Client: The target is a YybH family protein from Aromatoleum evansii: MNKPVYTTALEAEAAFYDALARSDLDAMMQVWSEDDEVVCIHPDGARIVGLRAVHESWRQLFAGGTRLAVSVSQRIVAGNSLLATHNVIEHVALPGDERIAPPMIATNIYASGPRGWKMIMHHASPALETQHAVTHDGPRIVH

The starting nanobody, numbered sequentially along the chain, is: EVQLVESGGGLVQAGGSLRLSCVASGITSKYNPLAWYRQPPGNERDWVATIVPWYKFYADSVKGRFTVSRDNAKNTLYLQMNSLEPEDTATYYCWDDTNKIWGQGTLVTVSS

Consultant: Every structure and effect here comes from a computer prediction, with no lab measurement behind it.

Client: The first step is Y31T, in the binder's CDR1. Y31 lies against target Q60 and L61 and hydrogen-bonds to Q60. How does it look for binding?

Consultant: Unremarkable, with predicted binding about unchanged. T31 still touches L61 and bonds to the backbone of Q60, which may offset losing the ring. The starting design remains the template.

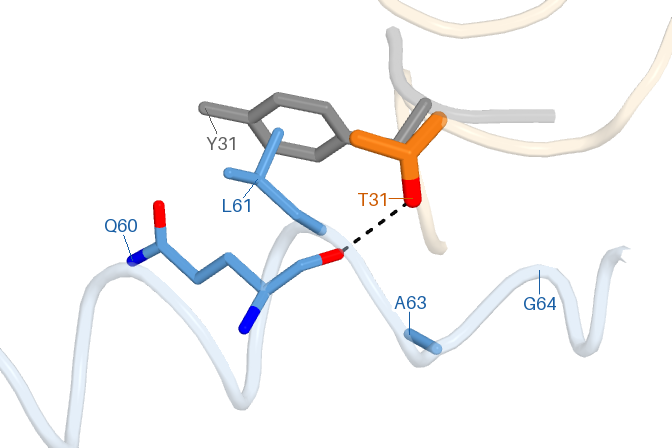
Y31T beside target Q60 and L61, with the old side chain gray, the new one orange and the target blue. The close-ups each come from a single predicted structure, whose polar contacts are dashed; only those that persist from model to model count as bonds in the text.

Client: Rate Y31L with F57K for affinity. F57, in CDR2, covers target V92, A93, L94, R99, I100 and A101.

Consultant: Strongly negative, most likely, and no reliable bound arrangement emerges. Lysine may suit that largely greasy patch poorly, especially beside positive R99, but Y31L could contribute too.

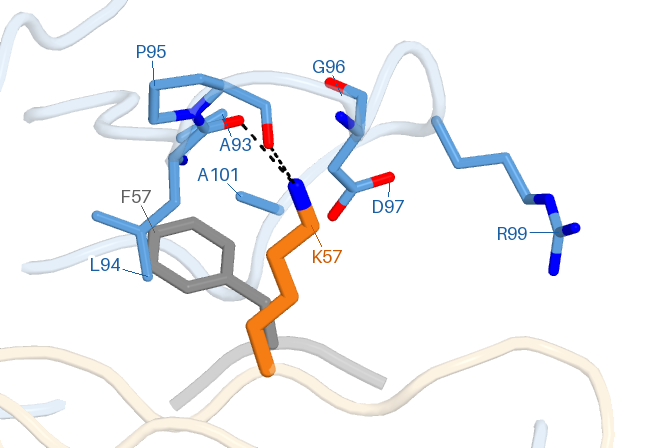
F57K near target L94, R99 and A101.

Client: Is W54T with F57V likely to hurt the interaction? W54, also in CDR2, rests on target H42, P43 and L61.

Consultant: Yes, it likely hurts badly, leaving the binder's placement uncertain. Shrinking two aromatic side chains probably removes too much buried surface, though their effects can't be separated here.

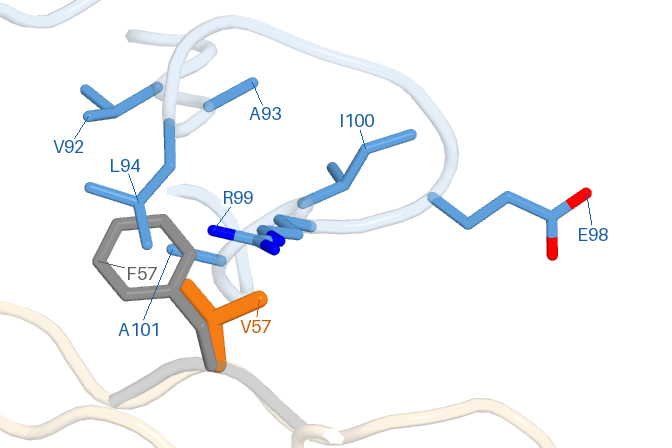
F57V laid onto the earlier design's pose, near target V92, L94 and A101.

Client: Would Y31R, at the contact with target Q60 and L61, hurt how the binder sticks?

Consultant: Yes, it's predicted to hurt, and no dependable pose is found. A flexible, charged side chain may be a poor partner for L61.

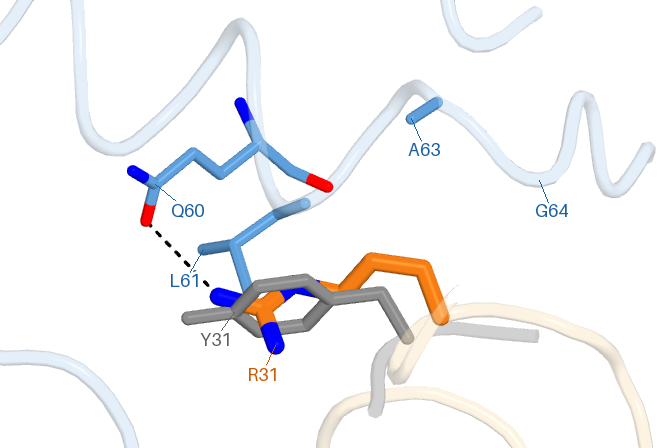
Y31R near target Q60 and L61.

Client: What's the verdict on P53D? This CDR2 proline touches target L61.

Consultant: Favorable: predicted binding improves, and this becomes the template. D53 still touches L61, while neighboring W54 now reaches target M104. Aspartate has no obvious attraction to leucine, so removing proline's backbone constraint may be what lets W54 settle.

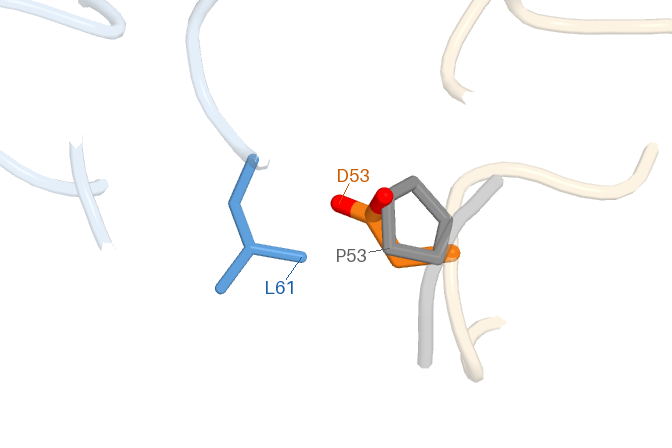
P53D beside target L61.

Client: After N32S, P33K and F57D, does the binder attach better? In CDR1, N32 has no stable contact and P33 grazes target G64 and T66. F57 covers the target's patch around L94.

Consultant: No, it is expected to attach far less well, with no trustworthy pose. Burying aspartate against nonpolar residues is a plausible cost, but any of the three could be responsible.

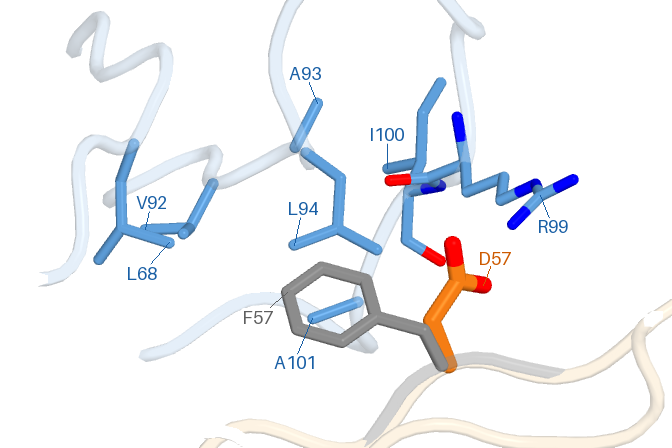
F57D laid onto the earlier design's pose, near target V92, L94 and R99.

Client: How does N32R with Y55L look? N32 makes no lasting contact, while Y55, in CDR2, nestles against target L68, V92, A101 and M104.

Consultant: Very poor; predicted binding deteriorates sharply and the binder finds no definite position. Leucine may fill that hydrophobic site less well than a ring, though the added arginine could also interfere.

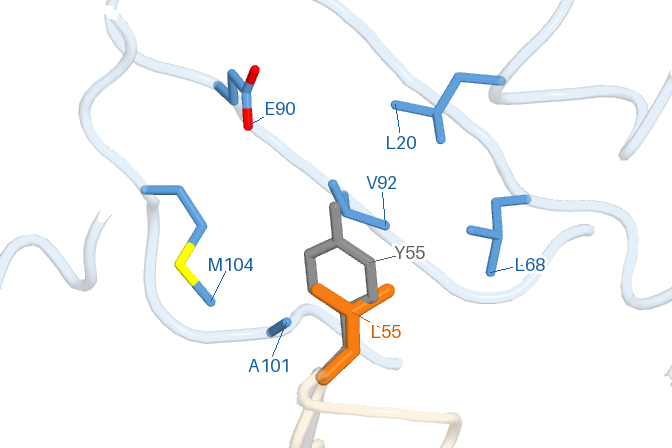
Y55L among target L68, V92, A101 and M104.

Client: Rate N32H with Y55F, at those same positions.

Consultant: Negative, most likely. H32 stays out of regular contact and F55 keeps the tyrosine's partners, but Y31 loses its hydrogen bond to target Q60, and W54 loses a contact with target D44. Either substitution might shift the loops slightly, so this doesn't establish that the hydroxyl matters.

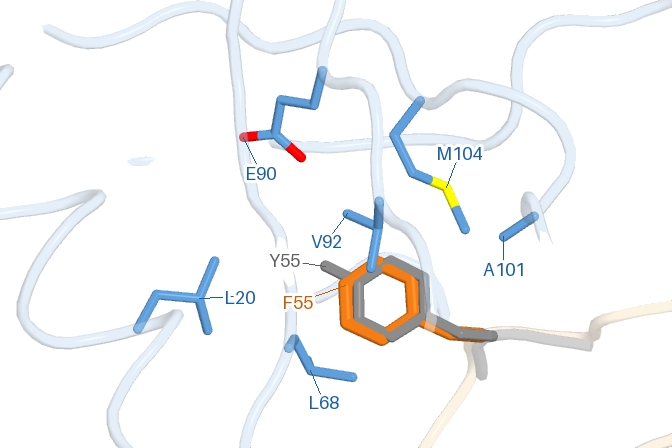
Y55F among target L68, V92, A101 and M104.

Client: Are S29P, D53A and F57V together likely to hurt? S29, in CDR1, has no consistent contact, D53 touches target L61, and F57 spans target V92 to L94 and R99 to A101.

Consultant: No, they should actually help, and all three enter the template. P29 stays off the target and A53 only brushes L61. V57 gives up V92 and A93 but keeps the rest, while binder V52 gains target L94. A smaller residue at 57 may let the loop sit closer, though the credit can't be divided. Valine is evidently tolerated here, which casts suspicion on W54T in the earlier pair.

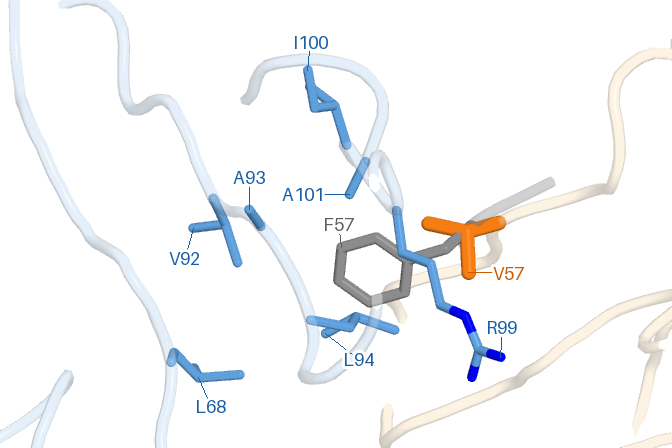
F57V near target L94, R99, I100 and A101.

Client: Would V52L with K56R hurt? Both are in CDR2: V52 contacts target T66 and L94, and K56 skims target A101 and P102.

Consultant: No, they should help, and the template takes both. L52 keeps the same partners, and R56 only just reaches P102. Leucine perhaps fills the space between T66 and L94 more fully, but neither substitution appears alone.

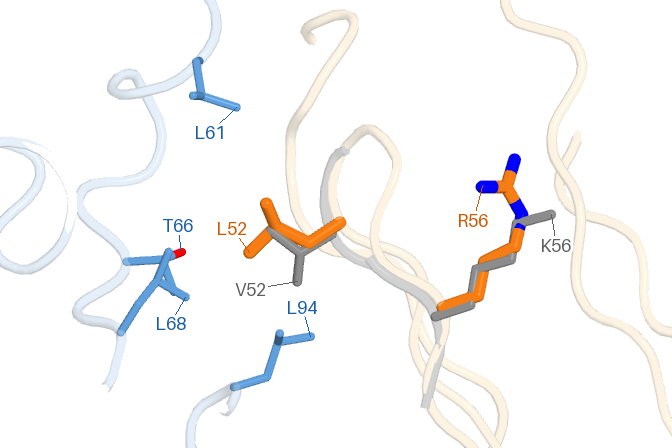
V52L and K56R, with target T66, L68 and L94.

Client: What's the verdict on Y31T in this template? Y31 still leans on target Q60 and L61, now without the hydrogen bond.

Consultant: Very unfavorable, with much weaker predicted binding. T31 touches L61 and bonds to its backbone, but the Q60 contact goes, and W54 loses target D44. Binder D60 also moves away from the like-charged target E98, without rescuing the result. The ring may now help position the binder: a substitution that is neutral in one background can be costly in another.

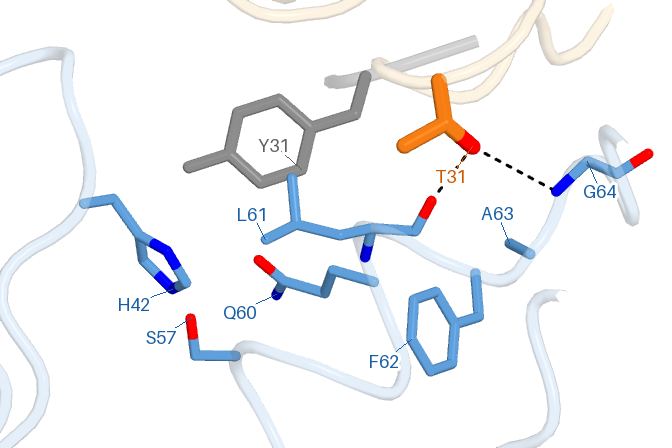
Y31T near target Q60 and L61.

Client: After W54Y and T98H, does it attach better? W54 now contacts target H42, P43, D44, L61 and M104, while T98, in CDR3, grazes target G64.

Consultant: No, far less well by prediction. H98 still only grazes G64, and Y54 keeps every partner except M104. A single ring may be too small to span the site, although T98H could share the blame.

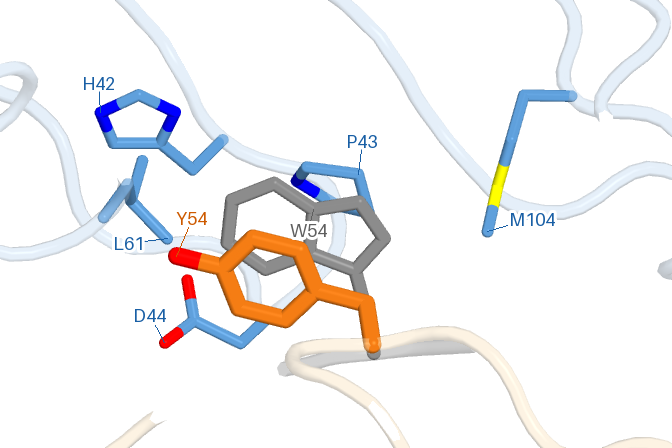
W54Y among target H42, P43, L61 and M104.

Client: How does W54N alone look, in that same site?

Consultant: Very poor; predicted binding falls steeply, and no convincing complex forms. This isolates position 54. A small polar amide presumably cannot replace the broad indole surface against target P43, L61 and M104.

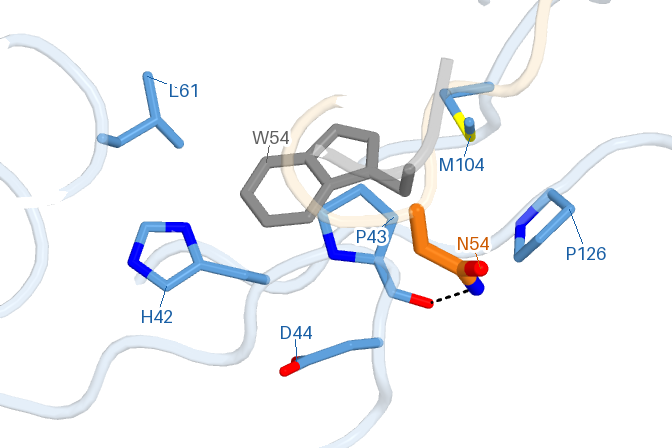
W54N near target H42, P43, L61 and M104.

Client: Rate V57M. In this template, V57 sits against target R99, I100 and A101.

Consultant: Negative, most likely. M57 keeps those contacts, but binder L52 and Y55 both lose target L94. The longer side chain may hold that target loop away from its other partners.

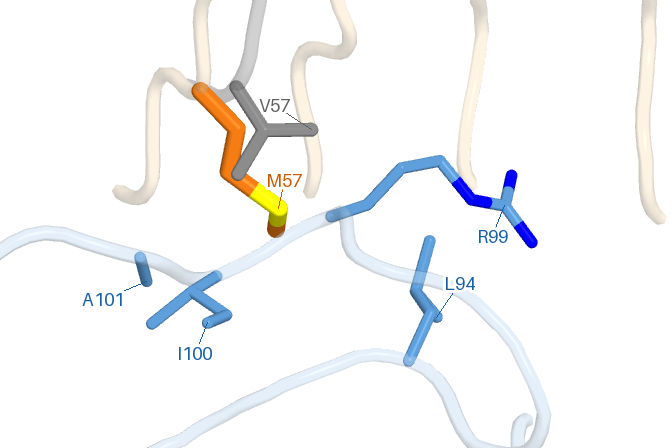
V57M near target L94, R99, I100 and A101.

Client: Is Y31L with W54L likely to hurt? Both aromatics touch target L61, with Y31 also on Q60 and W54 reaching from H42 to M104.

Consultant: Yes, it likely hurts a great deal, and the pose becomes unreliable. Greasiness alone seems insufficient without the size and flatness of the rings, though the two losses are confounded.

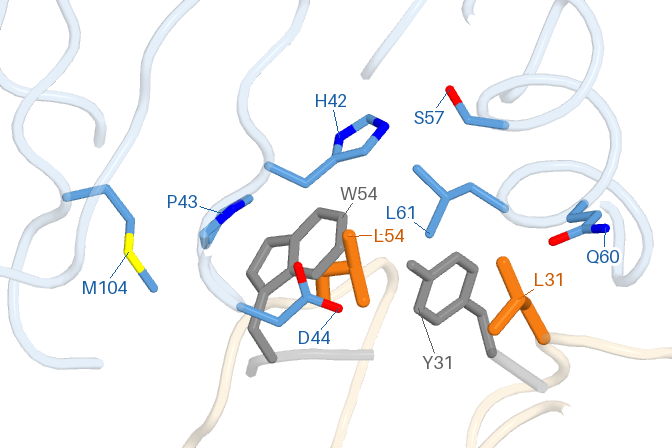
W54L and Y31L near target H42, Q60, L61 and M104.

Client: Would W54F with V57F hurt? W54 fills the site bounded by target H42, L61 and M104, and V57 meets target R99 to A101.

Consultant: Yes, it's predicted to hurt severely. F54 misses M104, just as tyrosine does. F57 adds target V92, A93 and L94, and Y55 regains target L68, but binder T50, L52 and Y55 all lose L94. Both the smaller ring at 54 and crowding at 57 could contribute.

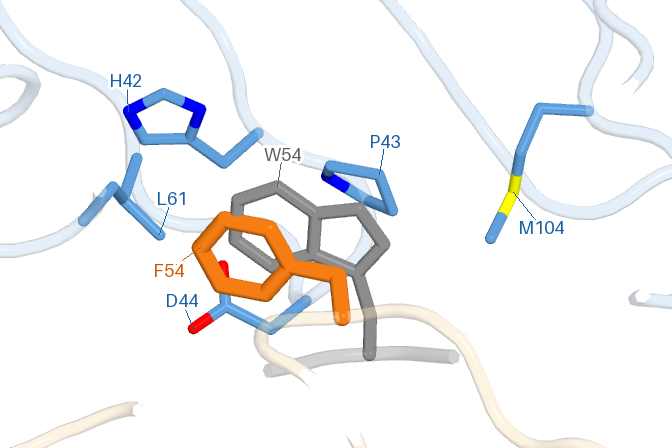
W54F among target H42, P43, L61 and M104.

Client: What's the verdict on Y31F with P33L? Y31 rests on target Q60 and L61, and P33 now on target T66.

Consultant: Favorable: predicted binding improves, so both are kept. F31 holds the same partners without a hydroxyl, and L33 trades T66 for target P95. Binder D60 is also no longer close to target E98. The new nonpolar contact and reduced repulsion may both help, but neither substitution can claim the gain alone.

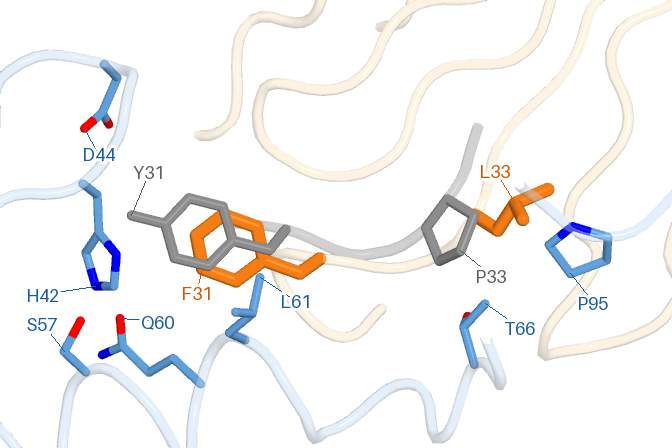
Y31F and P33L, with target Q60, L61, T66 and P95.

Client: Which design comes out best overall?

Consultant: That last template, which carries S29P, Y31F, P33L, V52L, P53A, K56R and F57V. It has a confidently modelled interface and far better predicted binding than the start.

Its sequence is: EVQLVESGGGLVQAGGSLRLSCVASGITPKFNLLAWYRQPPGNERDWVATILAWYRVYADSVKGRFTVSRDNAKNTLYLQMNSLEPEDTATYYCWDDTNKIWGQGTLVTVSS

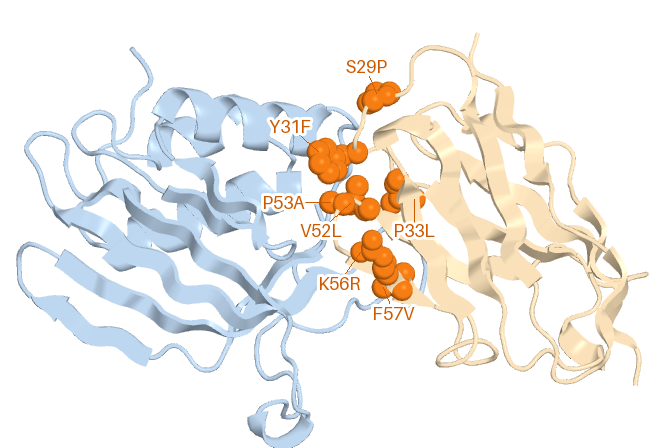
The final complex, with the target pale blue, the binder pale orange and side chains that differ from the start as orange spheres.

Client: So what does this target want from a binder?

Consultant: The predictions favor close, largely hydrophobic packing, led by CDR2. Tryptophan at binder position 54 spans target H42, P43, D44, L61 and M104, and every variant replacing it fares much worse. They also favor tyrosine at 55, against target V92, L94, A101 and M104, although its replacements always come with another substitution. Position 31 prefers an aromatic ring against target Q60 and L61, with no need for a hydroxyl.

Around target L94 and P95, the best design uses moderate aliphatic side chains: leucine at binder positions 33 and 52, and valine at 57. Binder T50 adds to the L94 contact, framework W47 meets target R99, and T98 meets target G64. At 53, the better designs have aspartate or alanine in place of proline.

The predictions argue against shrinking 54, putting arginine at 31 or, once the interface is refined, threonine there. They also disfavor lengthening V57 and, less certainly, giving that position a charge.